Biochemist: The site is a sheet where greasy side chains lie among arginines and acidic loops. How does a binder cover the nonpolar patches without stranding the charges?

Structural biologist: This helical minibinder attempts that on an exosome protein from a Candidatus Woesearchaeota archaeon. Every structure and binding effect here is computed rather than measured.

Biochemist: The target sequence is MKLAHAILITVFAKEEESLAAVKEGLVALLAFDNPENENIMIEQRIATGFNERRISIFSTKLSKERHTFQFIRRLIGLISKKDMARIRKELESRVDEECNFFLRFEKGPWNEGRKLVLTDSGECYHIRMSVAAFPAKREVALAVLRELL

The starting binder, our first baseline, is MSEEERRRREERHKATMQQLLDILLEMQGKPRNPESLEFFREFALDMAKTLEGDMEESVELFEEVMRERLQ

The predicted pose of the binder on its target:
Amino acid sequence: MKLAHAILITVFAKEEESLAAVKEGLVALLAFDNPENENIMIEQRIATGFNERRISIFSTKLSKERHTFQFIRRLIGLISKKDMARIRKELESRVDEECNFFLRFEKGPWNEGRKLVLTDSGECYHIRMSVAAFPAKREVALAVLRELL
Amino acid sequence: MSEEERRRREERHKATMQQLLDILLEMQGKPRNPESLEFFREFALDMAKTLEGDMEESVELFEEVMRERLQ
């Protein structure tokens, strides 16, 4: 059963941060011990500014049905009951007119202890999920998410 | 600093900010409500300050570029 057409996971790392730890955290969010065995690639982009200041952007996109299904199942199991209740309450504000669903989880608790903590701050892993809504309308996507979550 | 150097610096800052905004829009989509707009603005500004510094002139340029892009 297809729940999402695609899932984009993105994280930013400033120069002061351990790039290895941030990238490891992204990989650990995936439901796969070795993403390369699944042909899941982690893309790295670097934005360079004044005086060689840099931000690294790590991202990956899941588009196979098995990958998106396994990611969603695992993510739901990791989210605390408190945070899940908050997501359900805020569901209208988290879905756009193109049926994308947005979640953000704190980098710190995840990188240090694999604890998912829902956040509204930018120090986070960003998740953008293209909900498989048929027809592709926001109201249908919301109905799908209400049943799933 | 010559006027030409200042103009080149401003153009490079603008290009960097536009690239950053492209990445942010890919990640977040266009802001869809006041809450998502506030997150987008705060996150984008934090990244811009990280890359270009927390100087008033750089912040003003970024906010101008952001307004143009979000129209």

Tell me whether tyrosine in place of Met27, valine for Arg32, glutamine for Phe43 and arginine for Leu51 affect binding.

Structural biologist: They seem to: predicted binding weakens greatly, with no reliable pose. Met27 in the first helix and Phe43 in the second cover target Phe12 and His126, loop residue Arg32 hydrogen-bonds to target Ser93, and Leu51 lies along the target's Ala47–Ile55 stretch. Disturbing so much packing probably hurts, but no single edit can be blamed.

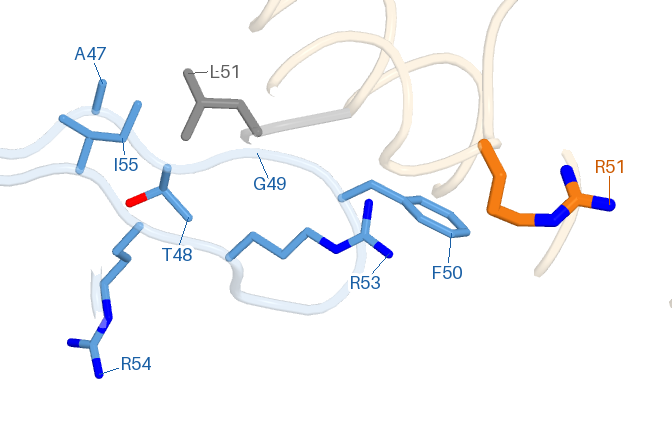
Arginine (orange, new) replaces Leu51 (gray, old), laid onto the earlier pose beside target Ala47–Phe50 and Arg53–Ile55 (blue). These views use one predicted model apiece and draw its polar contacts as dashes; a bond that most other predictions lack is treated as absent in the text.

Biochemist: Will glutamine in place of Glu42 let the binder engage more strongly?

Structural biologist: No, less strongly in the prediction. Neither side chain steadily touches the target from this second-helix position. Binder Phe39 and Phe43 lose target Gly122, but the contacts don't explain why.

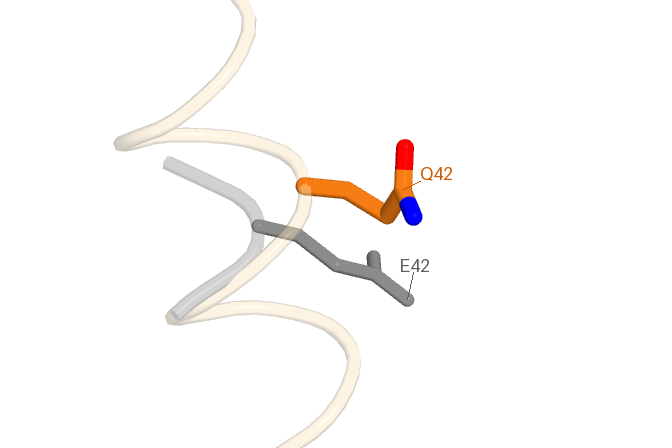
Glutamine replaces Glu42, with no target residue close enough to draw.

Biochemist: Would I regret ordering aspartate in place of Ile23, methionine for Leu24, valine for Gln28 and glutamine for Phe39?

Structural biologist: Probably; predicted binding gets far worse, and the pose is uncertain. Ile23 and Leu24 cover target Ile57 and Phe12 respectively, Gln28 hydrogen-bonds to target Arg104 and His126, and Phe39 rests against both of those. Polar replacements at 23 and 39 may suit such packing poorly.

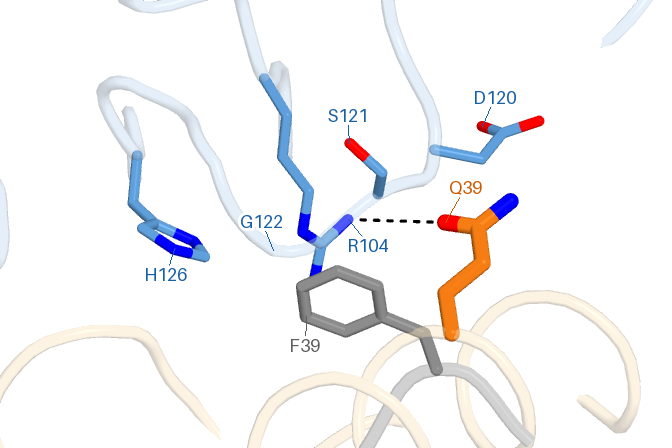
Glutamine replaces Phe39 near target Arg104, Asp120–Gly122 and His126.

Biochemist: Should the variant with histidine in place of Gln19 bind worse than the baseline?

Structural biologist: Yes, far worse, by prediction. Gln19, in the first helix, only grazes target Ile46. Histidine sits against target Gly122 and Glu123 in a different pose, so even a marginal position may influence how the binder docks.

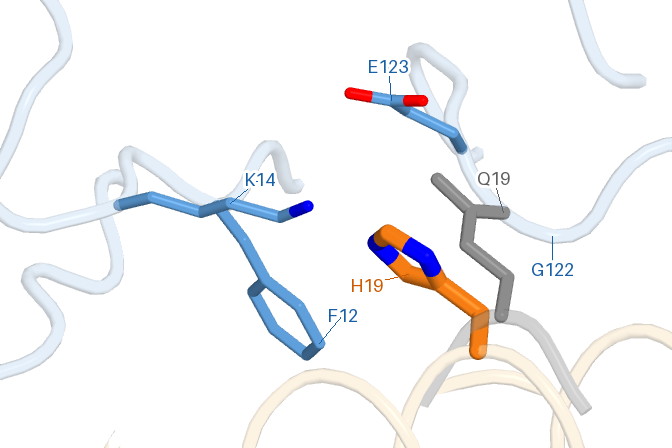
Histidine replaces Gln19 near target Phe12, Lys14, Gly122 and Glu123, with the old binder laid onto the new pose.

Biochemist: If we adopt phenylalanine in place of Leu24, glutamate for Met27, lysine for Arg32 and serine for Leu51, are they worth keeping?

Structural biologist: No, predicted binding declines sharply, without a dependable pose. Glutamate could bury a charge where Met27 meets target Phe12, and serine offers little of Leu51's nonpolar surface. Their separate effects are unknown.

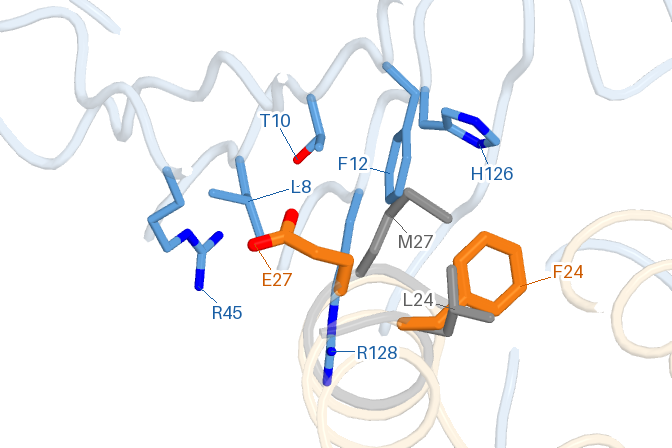
Glutamate replaces Met27 and phenylalanine Leu24, laid onto the earlier pose near target Thr10, Phe12 and His126.

Biochemist: What is your verdict on glutamine in place of Thr16, methionine for Gln28, threonine for Asn33 and alanine for Met47?

Structural biologist: Favourable; predicted binding rises greatly, and this becomes the baseline. The pose shifts. Where Thr16 only brushes the target, Gln16 reaches the backbone of target Gly49 and Phe50 with hydrogen bonds. Met28 trades glutamine's side-chain bonds for packing on target Thr10 and His126, while its backbone bonds to target Arg128. Thr33 hydrogen-bonds to target Asp96 instead of Ser93. Ala47 keeps target Phe12 but gives up Ile55, perhaps making room for the shift. The credit belongs to the set.

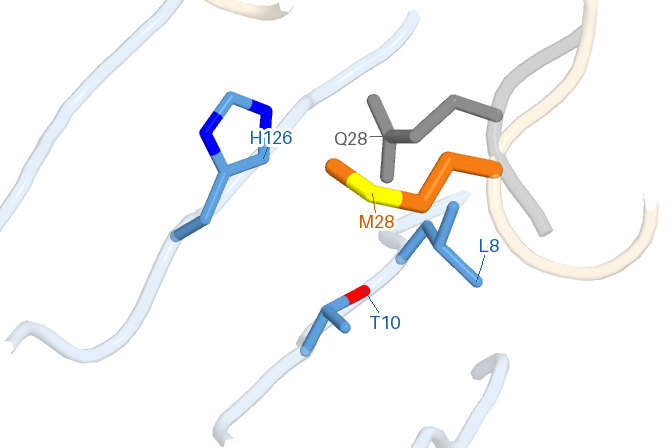
Methionine replaces Gln28 near target Leu8, Thr10 and His126, with the old binder laid onto the new pose.

Biochemist: Tell me whether valine in place of Ile23, lysine for Leu24, leucine for Glu35 and lysine for Phe40 change binding.

Structural biologist: They seem to: predicted binding falls steeply, and no pose is trustworthy. Ile23 now touches target Arg45 and Ala47, and Leu24 target Ile57. Shortening one and charging the other plausibly spoils that patch, though the second-helix edits may contribute.

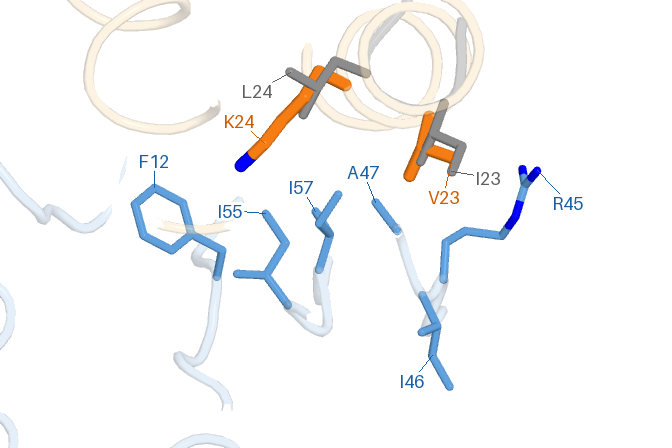
Valine replaces Ile23 and lysine Leu24, laid onto the earlier pose near target Arg45, Ala47 and Ile57.

Biochemist: Will aspartate in place of Glu26 give stronger engagement?

Structural biologist: No, the prediction is about the same, so Glu26 stays. Both acids form a salt bridge from the first helix to target Arg45. Aspartate also approaches the like charge of target Glu43, with no evident net cost.

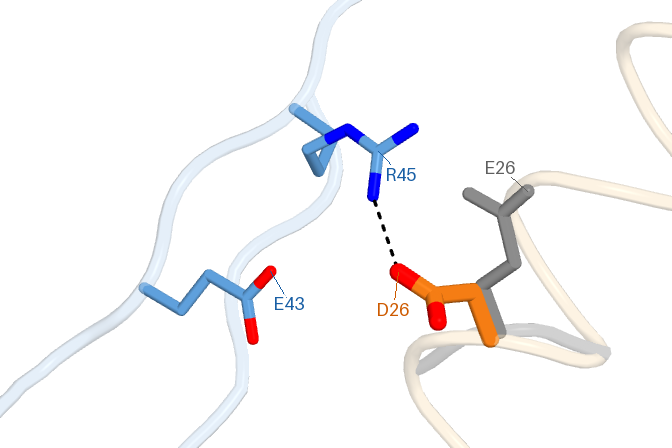
Aspartate replaces Glu26 beside target Glu43 and Arg45.

Biochemist: Would I regret tyrosine in place of Phe39, glutamine for Glu42, valine for Ala47 and aspartate for Glu52?

Structural biologist: Probably; modelled binding is far worse, in a shifted pose. Tyr39 hydrogen-bonds to target Arg104 but gives up phenylalanine's packing on target Arg94 and Phe102, and Gln42 loses Arg104 altogether. Val47 and Asp52 keep their predecessors' contacts. A new hydrogen bond apparently cannot offset the losses.

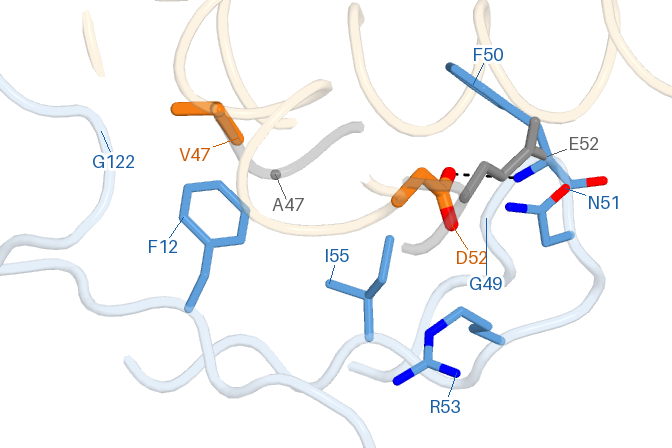
Aspartate replaces Glu52 and valine Ala47 near target Phe12 and Gly49–Asn51.

Biochemist: Should glutamine in place of Arg12, tryptophan for Phe40, valine for Leu51 and proline for Glu52 bind worse than the baseline?

Structural biologist: Yes, far worse in the prediction, which finds no convincing pose. Valine shortens Leu51's reach toward target Ile55. Proline removes the Glu52 side chain, which lies against target Phe50, and may distort the second helix. Neither is tested alone.

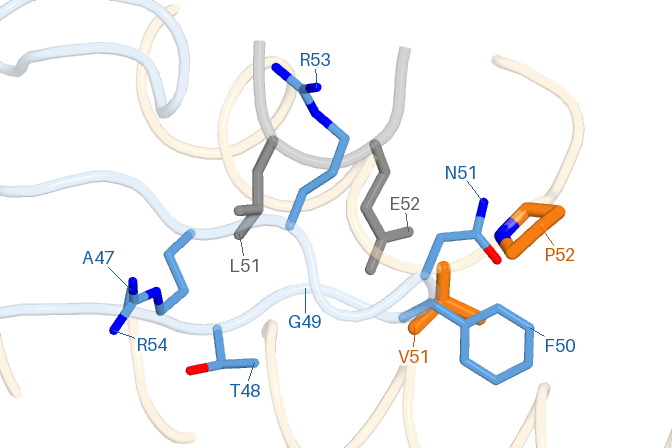
Valine replaces Leu51 and proline Glu52, laid onto the earlier pose near target Ala47–Asn51, Arg53 and Arg54.

Biochemist: Would glutamine in place of Leu24, phenylalanine for Thr33, glutamate for Phe43 and valine for Ala47 be worth keeping?

Structural biologist: No, computed binding declines heavily, leaving the pose unresolved. Phe43 covers target Thr10, Val11, Phe12 and His126, a likely poor home for a carboxylate. Thr33's hydrogen-bonding hydroxyl and Leu24's greasy tip disappear too.

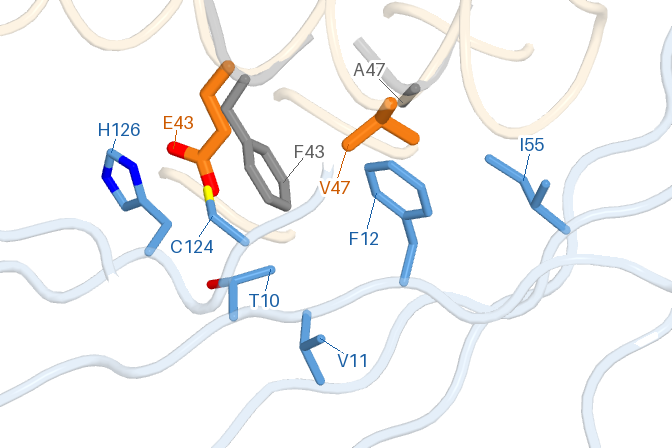
Glutamate replaces Phe43 and valine Ala47, laid onto the earlier pose near target Thr10–Phe12 and His126.

Biochemist: Your verdict on isoleucine in place of His13?

Structural biologist: Unfavourable; predicted binding goes down. Both residues touch target Phe50 from the first helix, so the contacts leave this unexplained. Perhaps a flat ring fits that phenylalanine better than a branched chain.

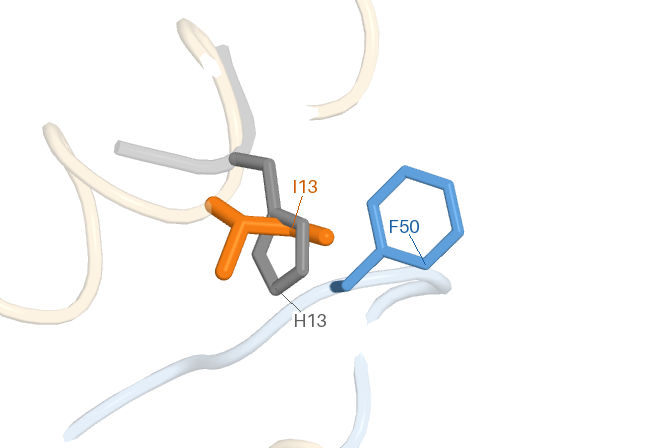
Isoleucine replaces His13 beside target Phe50.

Biochemist: Tell me whether phenylalanine in place of Leu20, aspartate for Met28, methionine for Phe39 and methionine for Ala47 affect binding.

Structural biologist: They appear to: predicted binding weakens greatly, and the pose moves. Asp28 gains a salt bridge to target Arg104, but Met39 has no steady contact, and Phe20 moves from target Ala47 to Phe12. Binder Ile23 and Leu24 also lose packing. Added bulk at 20 and 47 might push the helices out of place.

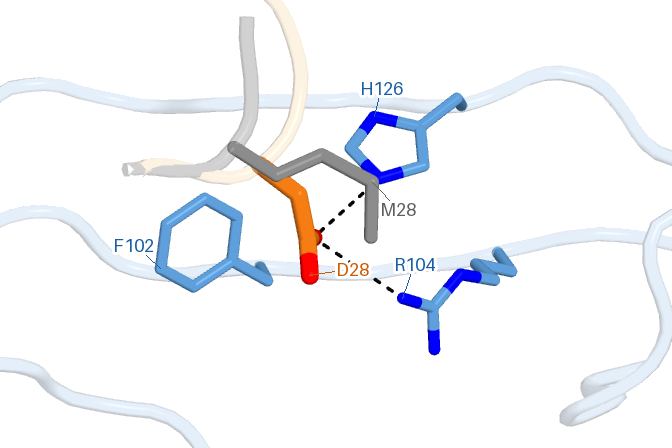
Aspartate replaces Met28 near target Phe102, Arg104 and His126, with the old binder laid onto the new pose.

Biochemist: Will tyrosine in place of Met27, on its own, strengthen engagement?

Structural biologist: No, predicted binding is much weaker. Met27 lies across target Glu43, Arg45, Ile57 and Phe58. Tyrosine finds no steady partner, the pose shifts, and binder Met28 loses its backbone bond to target Arg128. I infer that a rigid ring cannot fit where the flexible chain does.

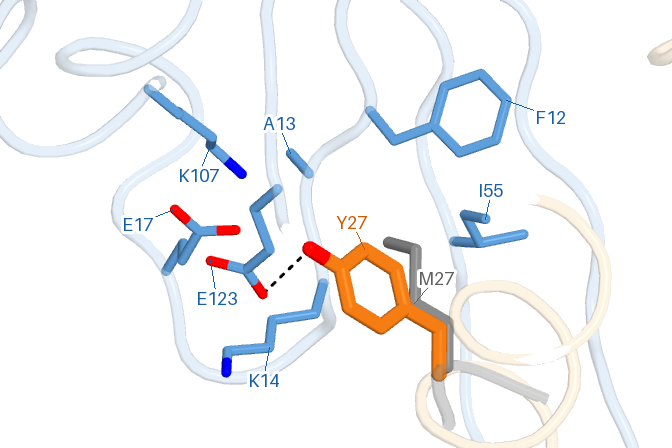
Tyrosine replaces Met27 near target Phe12, Lys14 and Ile55, with the old binder laid onto the new pose.

Biochemist: Would I regret valine in place of Met28, arginine for Glu35, valine for Ala47 and aspartate for Glu52?

Structural biologist: Not really; predicted binding is about unchanged, and the baseline stands. Val28 still covers target Thr10 and His126. Arg35 adds a salt bridge to target Glu97 but nears target Arg138, so those effects may cancel. Val47 and Asp52 are tolerated here, which casts suspicion on Tyr39 and Gln42 in round nine.

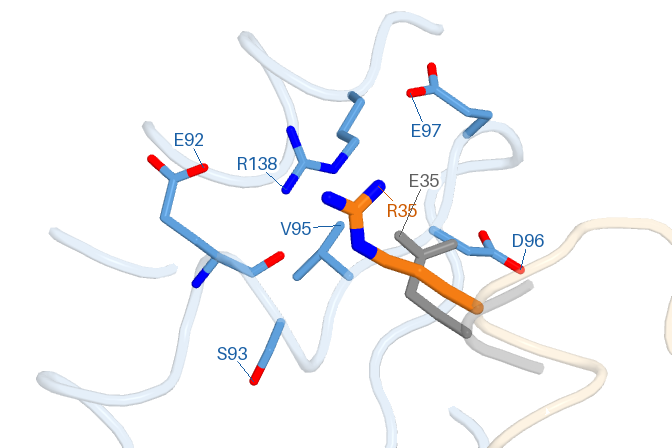
Arginine replaces Glu35 near target Asp96, Glu97 and Arg138.

Biochemist: Should leucine in place of Arg12, tyrosine for Glu35, histidine for Ser36 and tyrosine for Leu51 bind worse than the baseline?

Structural biologist: Yes, predicted binding is far worse, with no credible pose. Little Ser36 sits against target Phe102, and Leu51 fits along target Thr48, Gly49 and Ile55. Rings could crowd either spot, though this round cannot say which.

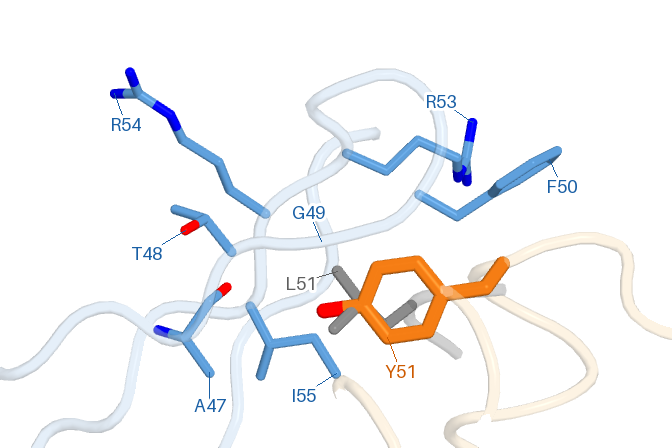
Tyrosine replaces Leu51 near target Ala47–Phe50 and Arg53–Ile55.

Biochemist: If we adopt leucine in place of Phe40, is it worth keeping?

Structural biologist: No, predicted binding declines. Phe40, in the second helix, only skims target His126, and leucine makes no steady contact. Yet binder Met28 loses target Thr10 and His126, and Met27 loses target Phe58. The ring probably props up the residues that do the touching.

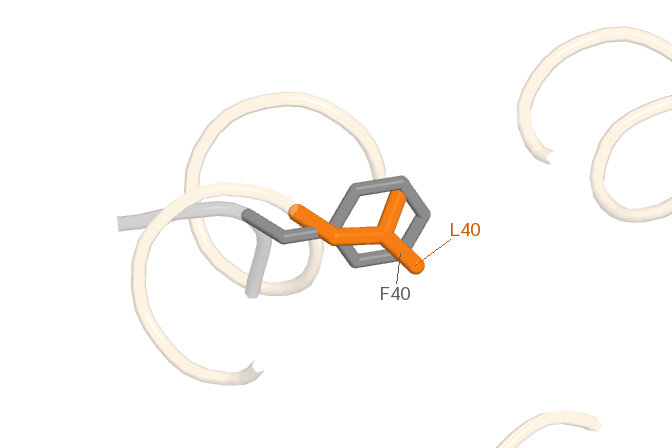
Leucine replaces Phe40, with no target residue close enough to draw.

Biochemist: What verdict would you give phenylalanine in place of Glu52?

Structural biologist: Favourable; predicted binding goes up, making this the baseline. Glutamate's hydrogen bond to the backbone of target Phe50 disappears, and the ring lies against target Gly49 and Phe50. Binder Asp46 also gains a hydrogen bond to the backbone of target Glu123. Aspartate touches the same glycine and phenylalanine in earlier rounds, so the advantage may be the ring's broad nonpolar face.

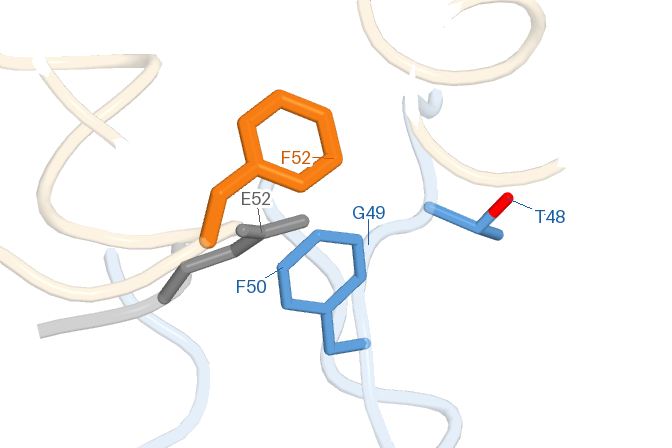
Phenylalanine replaces Glu52 beside target Thr48, Gly49 and Phe50.

Biochemist: Tell me whether tyrosine in place of His13, leucine for Met27, threonine for Met28 and glutamine for Phe43 affect binding.

Structural biologist: They seem to: predicted binding weakens. Tyr13 keeps target Phe50, but Leu27 loses target Phe58, Thr28 swaps target Thr10 and His126 for Leu8, and Gln43 loses target Thr10 and Val11. Thinner coverage of the sheet is the likely cause.

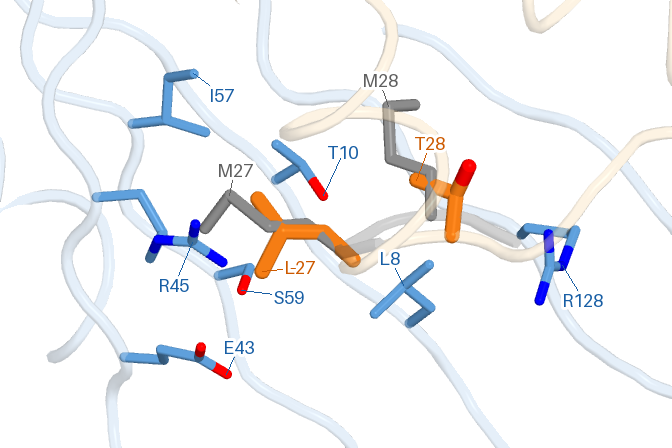
Leucine replaces Met27 and threonine Met28 near target Leu8, Thr10, Arg45, Ile57 and Arg128.

Biochemist: Which design comes out best?

Structural biologist: The one carrying Gln16, Met28, Thr33, Ala47 and Phe52. It is predicted to bind far better than the start, with a confidently modelled interface.

Its sequence is MSEEERRRREERHKAQMQQLLDILLEMMGKPRTPESLEFFREFALDAAKTLFGDMEESVELFEEVMRERLQ

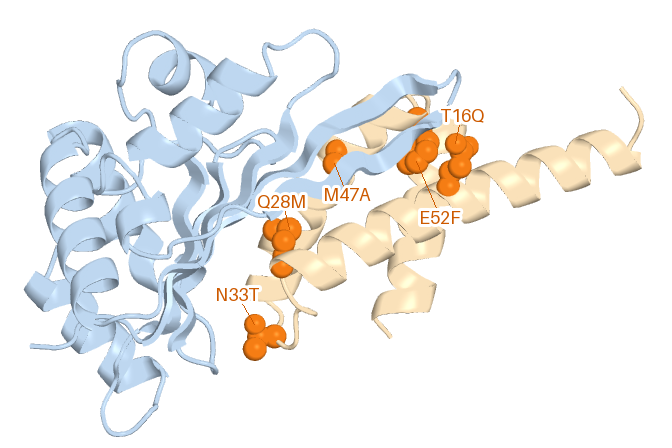
The whole final complex, target pale blue and binder pale orange, with side chains that differ from the start as orange spheres.

Biochemist: So what does this target want from a binder?

Structural biologist: The predictions favour nonpolar coverage of the sheet: binder Ile23, Leu24 and flexible Met27 around target Arg45 and Ile57, Met28 and Phe43 over target Thr10 and His126, and Phe39 against target Phe102 and Arg104. Binder Phe40 seems to support them, and position 47 is small beside target Phe12. Around target Phe50, they favour binder His13, Leu51 and an aromatic ring at 52.

Polar groups suit the edges: an acid at binder 26 for target Arg45, Glu42 for target Arg104, Gln16 and Asp46 for exposed target backbone, and Thr33 for target Asp96. Many of these preferences rest on grouped edits, so they are tentative individually. The predictions argue against tyrosine at 27, histidine at 19, isoleucine at 13 and leucine at 40, and more generally against giving up nonpolar packing for charges or extra hydrogen bonds.